The target is an AcrR family transcriptional regulator from Lactobacillaceae, or possibly a single domain of it. Its binding site is mostly helical, with aliphatic and aromatic side chains interspersed with charged and polar ones.

Target sequence: MSLEQYQLTDAKLVNHLFDLIEDGQKLESITVTQLCLKSGVSRKTFYRHYPSTQKIIEGFVNNSANEFIGILKETPVLCLNDFIDVFFKFWFDNKNRRRVLQNYELFSYTIHRLIVLKLLDIINLTESSNWQHLTLKQQSIFFEFCTGGLWSALNTQSMTITDLNANFVIKSLFQPNN

The starting design is a 68-residue minibinder with two helices: PPSPRERRAARRFRRILDAYDREVDDLERDFLENNDPDDDDAIRDLKDRLDEVYFIYFFAIFFNFALN

Structure prediction before any mutation:
């Protein structure tokens, strides 16, 4: 089997799995037999790609995240607009990558708070002219607000905003007009 | 040509990417050293931790540029 043929079969399995989820079927109820019938893929061919239906989404997310980081490493990203352009082009130019963002449930209160605490360790606000006056407590509130809002906007099923609309909103929040 | 402020943000961005790679490598190495690669519970835990690392560093990259 050629690499191209392997990747085409893989894309069919991912695409039809998401079709079933969007039709209202829960991931845990989707069987290998059902997915193979919908995808036109034999069970033998399915097991060459994945040990279970659960592994389809896990593999796709992991491969997509690795691919995105690879693109970032090779792209001259100098400002927020550069990063947003790369992010939206990558995640929204592909139907199944968009579906990952819209159905991926990372945020619980516990995980959200761990993310904010780590951000306080990584990001130095003293170099920001707009934000350098925030106390540590105010910085924590700022990161909780921003991460919660960004996550909600990315994860909403009603997000039909194009890259341009999302870019405009994010730019307006962080690059105030002079 | 990029401004000095943009060059500093780009250097921080590269360091953030290097830190991400190290955390992923550390998690995967720890998994392989301490777990059966066919243990479904251990695989799920690794996946959850990799997702956490991904989103921590996604927001770190975002704020690196947004707050520059």
């Amino acid at each position: 089997m050629s690499l191209e043929q392997y990747q085409l079969t893989d894309a069919k399995l991912v695409n039809h799995l998401f079709d079933l989820i969007e039709d209202g079927q829960k991931l845990e109820s989707i069987t290998v037999t059902q997915l193979c019938l919908k995808s036109g893929v034999s069970r033998k061919t399915f097991y060459r790609h994945y040990p279970s239906t659960q592994k389809i989404i896990e593999g796709f997310v992991n491969n997509s995240a690795n691919e995105f980081i690879g693109i970032l490493k090779e792209t001259p990203v100098l400002c927020l607009n550069d990063f947003i352009d790369v992010f939206f082009k990558f995640w929204f130019d592909n139907k199944n990558r968009r579906r990952v963002l819209q159905n991926y449930e990372l945020f619980s209160y516990t995980i959200h708070r761990l993310i904010v605490l780590k951000l306080l360790d990584i990001i130095n606000l003293t170099e920001s002219s707009n934000w350098q006056h925030l106390t540590l407590k105010q910085q924590s509130i700022f990161f909780e607000f921003c991460t919660g809002g960004l996550w909600s906007a990315l994860n909403t099923q009603s997000m039909t905003i194009t890259d341009l609309n999302a870019n405009f909103v994010i730019k307006s929040l962080f690059q105030p007009n002079n | 040509p990029p401004s000095p402020r943009e060059r500093r943000a780009a250097r921080r961005f590269r360091r953030i990417l290097d830190a991400y790679d190290r955390e992923v490598d550390d998690l995967e190495r720890d998994f392989l050293e301490n777990n059966d690669p066919d243990d479904d519970d251990a695989i799920r835990d690794l996946k959850d931790r990799l997702d956490e690392v991904y989103f921590i560093y996604f927001f770190a990259i975002f704020f690196n540029f947004a707050l520059n």

All structures and effects on binding described here are model predictions, untested by any assay. Each round mutates the best design so far, called the incumbent.

## Round 1: R44M+F62L

With R44M+F62L, the binder is predicted to hold the target more tightly than the starting design does. Both positions lie in helix 2. R44 has no stable partner, whereas M44 lies against target P51 and K55, and binder D48 gains a salt bridge to K55. The smaller L62 keeps target F83 but gives up L80, L150, I170 and F174. The new contacts may outweigh that loss, though neither mutation is tested alone. This variant becomes the incumbent.

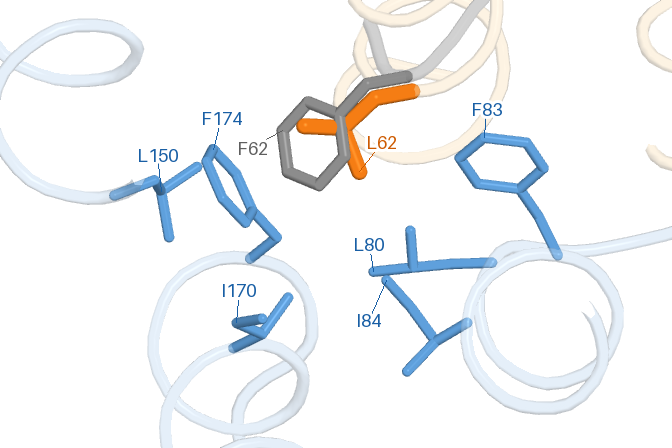
F62L beside target L80, F83, L150 and F174, with the old side chain gray, the new one orange and target residues blue. Only one of the repeated predictions is pictured each time, with dashes for its possible hydrogen bonds; only those that persist from model to model count as bonds in the text.

## Round 2: L17M+L50M+N64T

The predicted effect of L17M+L50M+N64T is strongly detrimental, and no reliable pose emerges. In the incumbent, L17 of helix 1 rests on target I69 and K73, while L50 and N64 only graze the target. Flexible methionine may fit less snugly than leucine, and β-branched threonine may weaken helix 2.

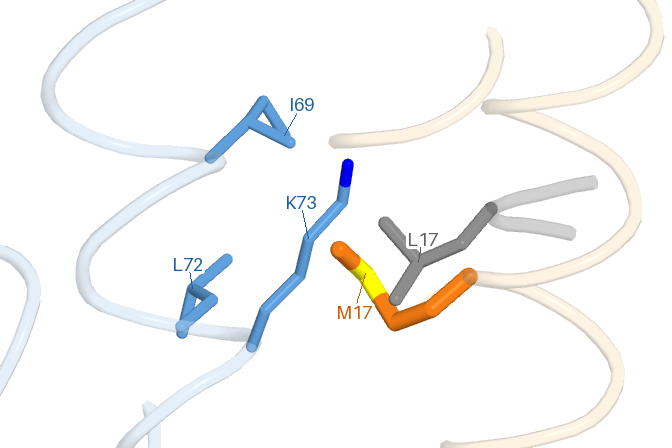
L17M with target I69, L72 and K73.

## Round 3: Y20G+K47W+D48W

Once Y20G+K47W+D48W is in the sequence, affinity is expected to be far lower. Glycine removes a ring that covers target I69 and hydrogen-bonds to N66, and it also favors helices poorly. The tryptophans replace the peripheral K47 and the D48 that pairs with target K55. Any of these could explain why the binder cannot be placed with confidence.

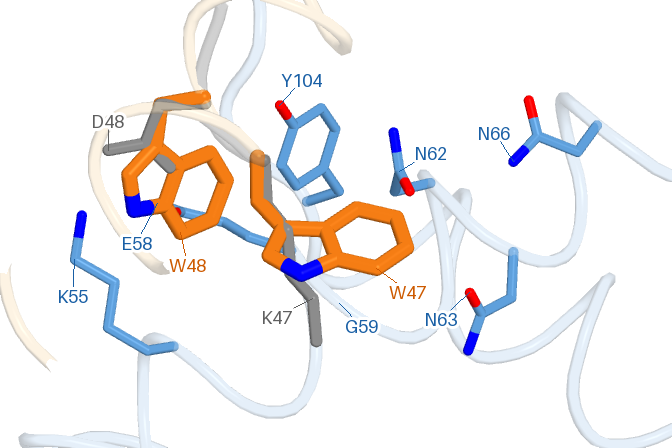
K47W and D48W, overlaid on the incumbent's pose, near target K55, E58 and N62.

## Round 4: F59L+A60S+F65R

With F59L+A60S+F65R, predicted binding suffers severely, leaving the pose uncertain. Binder F59 contacts target F107, L119 and T147, A60 meets I122, and F65 sits against the loop around L78. Shrinking one side chain and making the others polar or charged probably suits these nonpolar surroundings badly.

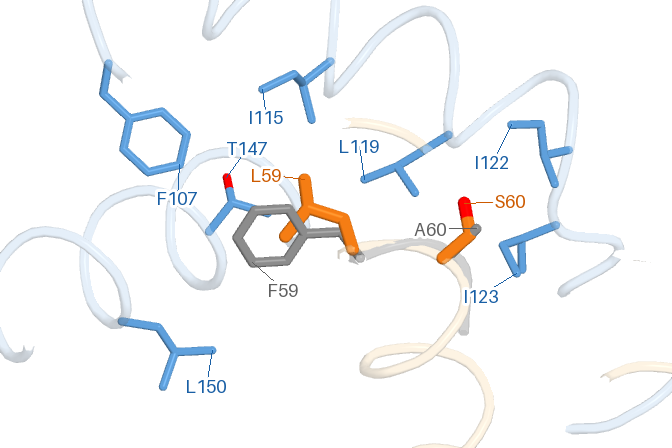
F59L and A60S, overlaid on the incumbent's pose, among target F107, L119, I122 and T147.

## Round 5: I56L+A66L

The I56L+A66L variant is modelled as a much looser binder than the incumbent, with no dependable pose. I56 ordinarily touches target I115 and K118, and A66 touches L80 and F174. Both replacements remain hydrophobic, and the contacts do not explain the loss.

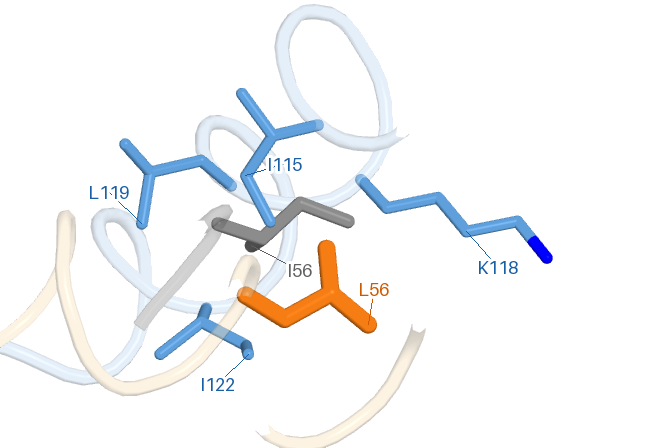
I56L with target I115, K118, L119 and I122.

## Round 6: D21E+F65Y

The computed effect of D21E+F65Y is highly unfavorable, and the binder's placement is unresolved. Glutamate retains the charge that pairs D21 with target K73 but lengthens its reach. Tyrosine adds a hydroxyl where F65 meets target V77 through L80. Either contact may be sensitive to small changes.

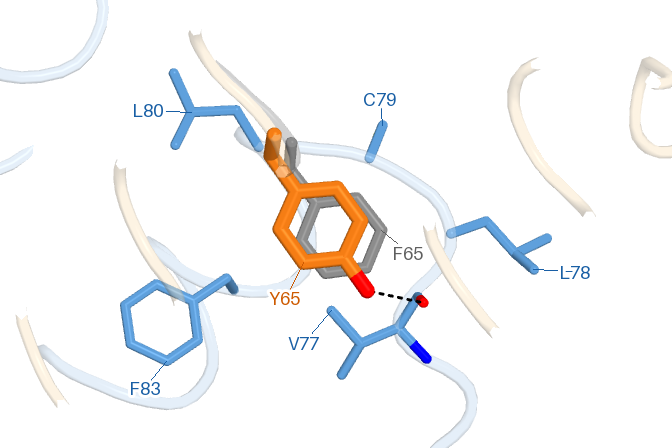
F65Y against target V77, L78, C79 and L80.

## Round 7: D48Q+Y57D

With D48Q+Y57D in place, expected affinity falls sharply and no trustworthy pose remains. Neutralizing D48 relieves its proximity to the like-charged target E58 but forfeits the salt bridge to K55. Y57D puts a carboxylate where a ring covers target I122, plausibly a costly exchange.

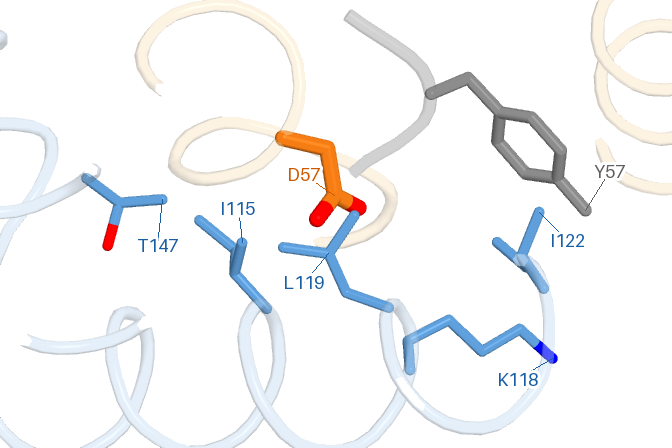
Y57D, overlaid on the incumbent's pose, near target K118, L119 and I122.

## Round 8: K47D+A66Y

Under K47D+A66Y, modelled binding deteriorates greatly, without a well-defined pose. K47 only brushes target N62, but reversing its charge adds acid beside binder D48. Tyrosine may be too bulky or polar for the space that A66 occupies by target L80 and F174.

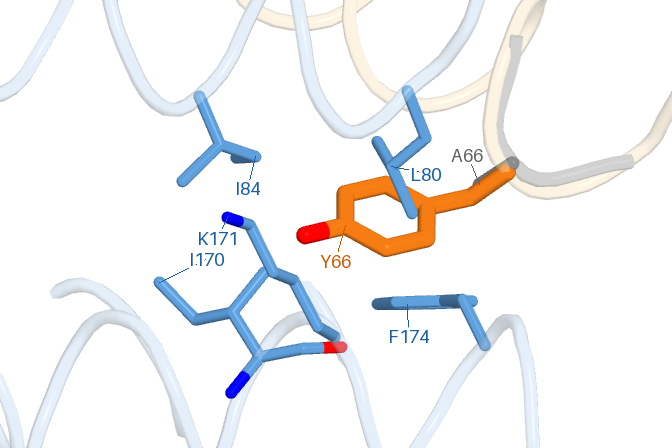
A66Y, overlaid on the incumbent's pose, beside target L80, I170 and F174.

## Round 9: F13M+E23K+I56L

F13M+E23K+I56L yields a tighter predicted binder than the incumbent. In helix 1, M13 keeps target V77 but loses L72, and K23 abandons the salt bridge to K118. The pose shifts, and L56 trades target I115 for D121 and I122 while retaining K118. Binder D40 now pairs with target R48 and I43 meets Y6, as M44 and D48 release K55.

Because I56L also appears in round 5, its effect probably depends on the accompanying mutations. All three mutations carry forward.

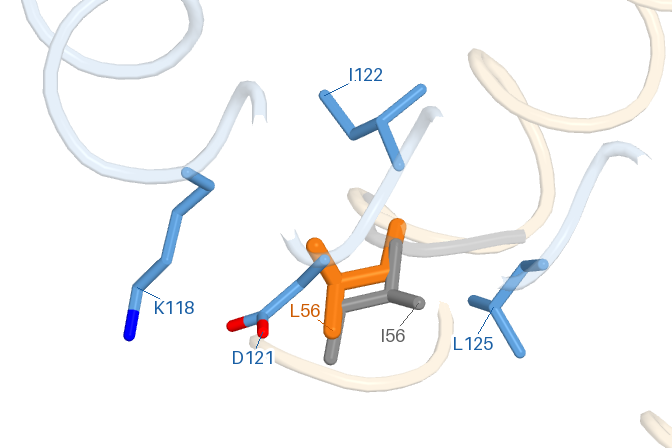
I56L, with the old binder overlaid on the new pose, beside target K118, D121, I122 and L125.

## Round 10: I43Q+L56M+L67I

The effect of I43Q+L56M+L67I is predicted to be very harmful. Polar Q43 loses target Y6, and the salt bridge from binder D40 to R48 disappears. M56 exchanges target K118 and I122 for L125. I67 retains W131 and F142 but loses F143, and its backbone hydrogen bond moves from W131 to N130. Poorer hydrophobic packing toward both ends of helix 2 is a likely cause.

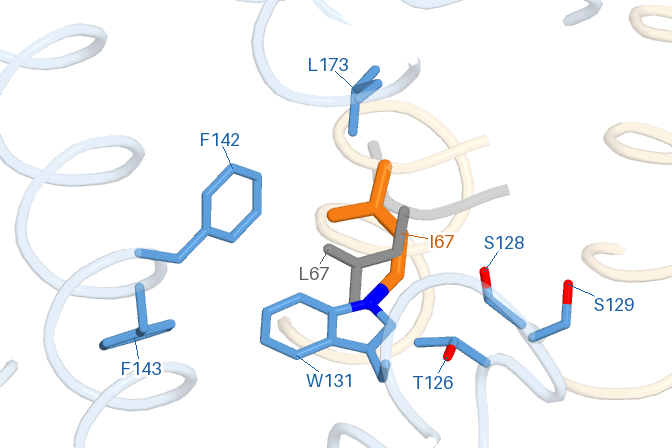
L67I with target W131, F142 and F143.

## Round 11: E6V+D38Y+L67R

Once E6V+D38Y+L67R is introduced, computed affinity is much lower and the pose is indeterminate. E6 lies against target L78, and D38, in a loop, scarcely reaches the target's N-terminus. The clearest chemical mismatch is L67R, which brings a charge to a position nestled among target W131, F142 and F143.

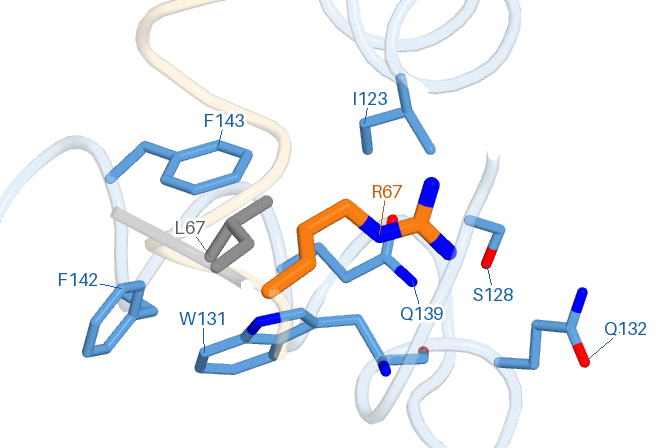
L67R, overlaid on the incumbent's pose, near target W131, F142 and F143.

## Round 12: Y20H+I43M+E52H

With Y20H+I43M+E52H, predicted binding weakens drastically, and no convincing pose is found. Histidine offers less surface than Y20 for target I69 and may miss N66. E52H removes the acid paired with target K118, while I43M reshapes the contact with Y6. Their contributions cannot be separated.

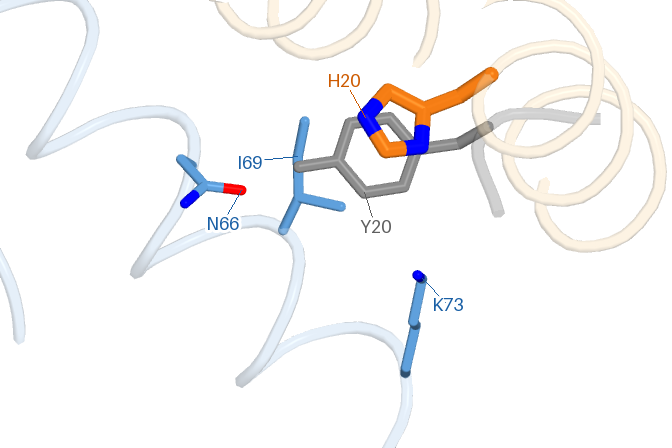
Y20H with target N66, I69 and K73.

## Round 13: D21N+F58I

The D21N+F58I variant is expected to bind far more loosely than the incumbent, and its position on the target is unclear. Asparagine cannot form the salt bridge to target K73. Isoleucine probably underfills the space where F58 meets target A65, F68, F83 and F87.

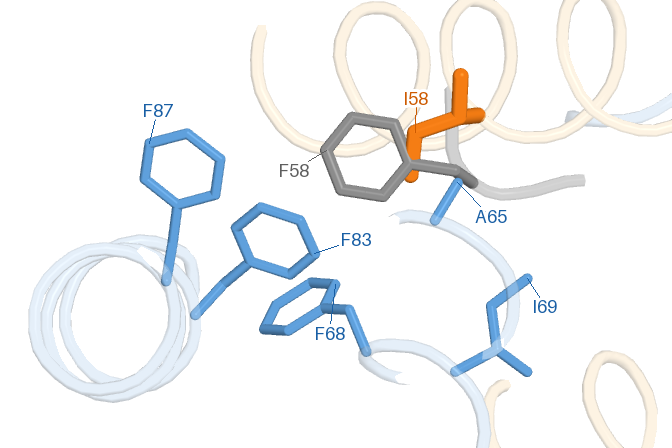
F58I, overlaid on the incumbent's pose, among target A65, F68, F83 and F87.

## Round 14: D21E+F63M

The modelled effect of D21E+F63M is severely adverse, again without a reliable pose. Methionine replaces a rigid ring that contacts target I122, T126 and F143. Every variant altering D21 fares badly, suggesting that aspartate suits target K73, although each also changes a phenylalanine at the interface.

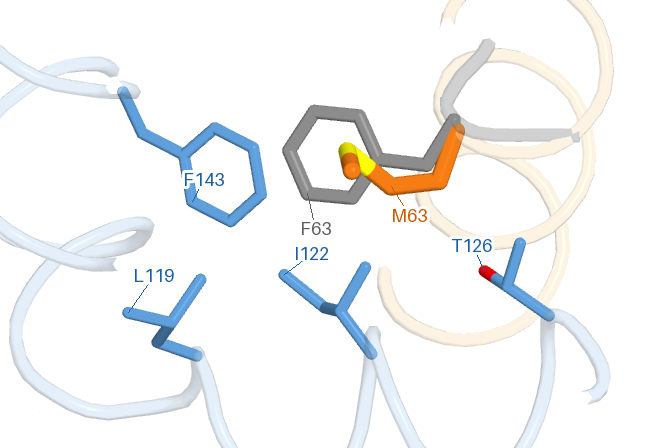
F63M, overlaid on the incumbent's pose, beside target I122, T126 and F143.

## Round 15: L32K+F55L+A66L

With L32K+F55L+A66L, affinity is predicted to be higher. Position 32 has no lasting target contact before or after. L55 keeps target L114 while releasing I115 and K118. Where A66 now only skims target L80, leucine engages both L80 and F174, and binder L62 and F63 gain L150 and W131, respectively. Better filling of this patch may explain the gain, though round 5 shows that A66L does not guarantee one. These mutations are kept.

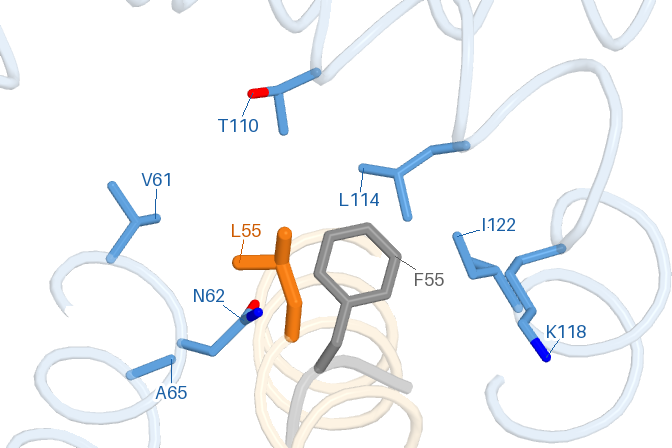
F55L with target V61, T110, L114 and K118.

## What the target favors

The best design combines rounds 1, 9 and 15, has a confidently modelled interface and is predicted to bind far better than the start.

Final sequence: PPSPRERRAARRMRRILDAYDRKVDDLERDFKENNDPDDDDAIMDLKDRLDEVYLLYFFAILFNFLLN

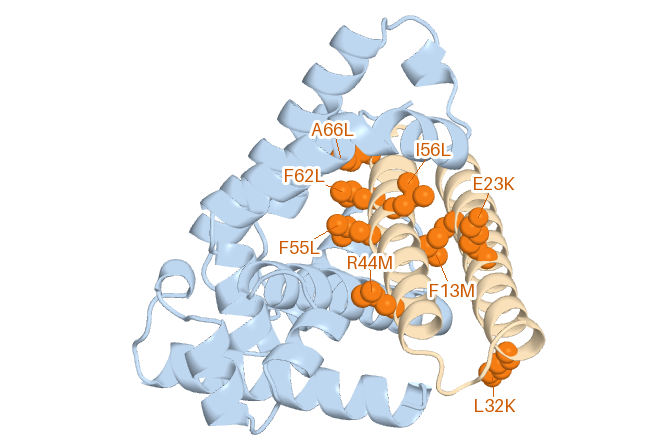
The final complex, with the target pale blue, the binder pale orange and side chains changed from the start as orange spheres.

The predictions favor a hydrophobic helix 2, although no position is tested in isolation. Aromatic binder side chains carry its center: F58 against target F68, F83 and F87, F59 against I111, L114 and F143, F63 against W131 and F142, and F65 against V77 through L80. Leucines fit around them at 55, 56, 62, 66 and 67, while I43 covers target Y6.

At the edges, the predictions favor binder Y20 over target N66 and I69, and acids at 21, 40 and 52 facing target K73, R48 and K118. They disfavor variants that put charge into the nonpolar patches, replace the central phenylalanines, or disturb Y20 and D21.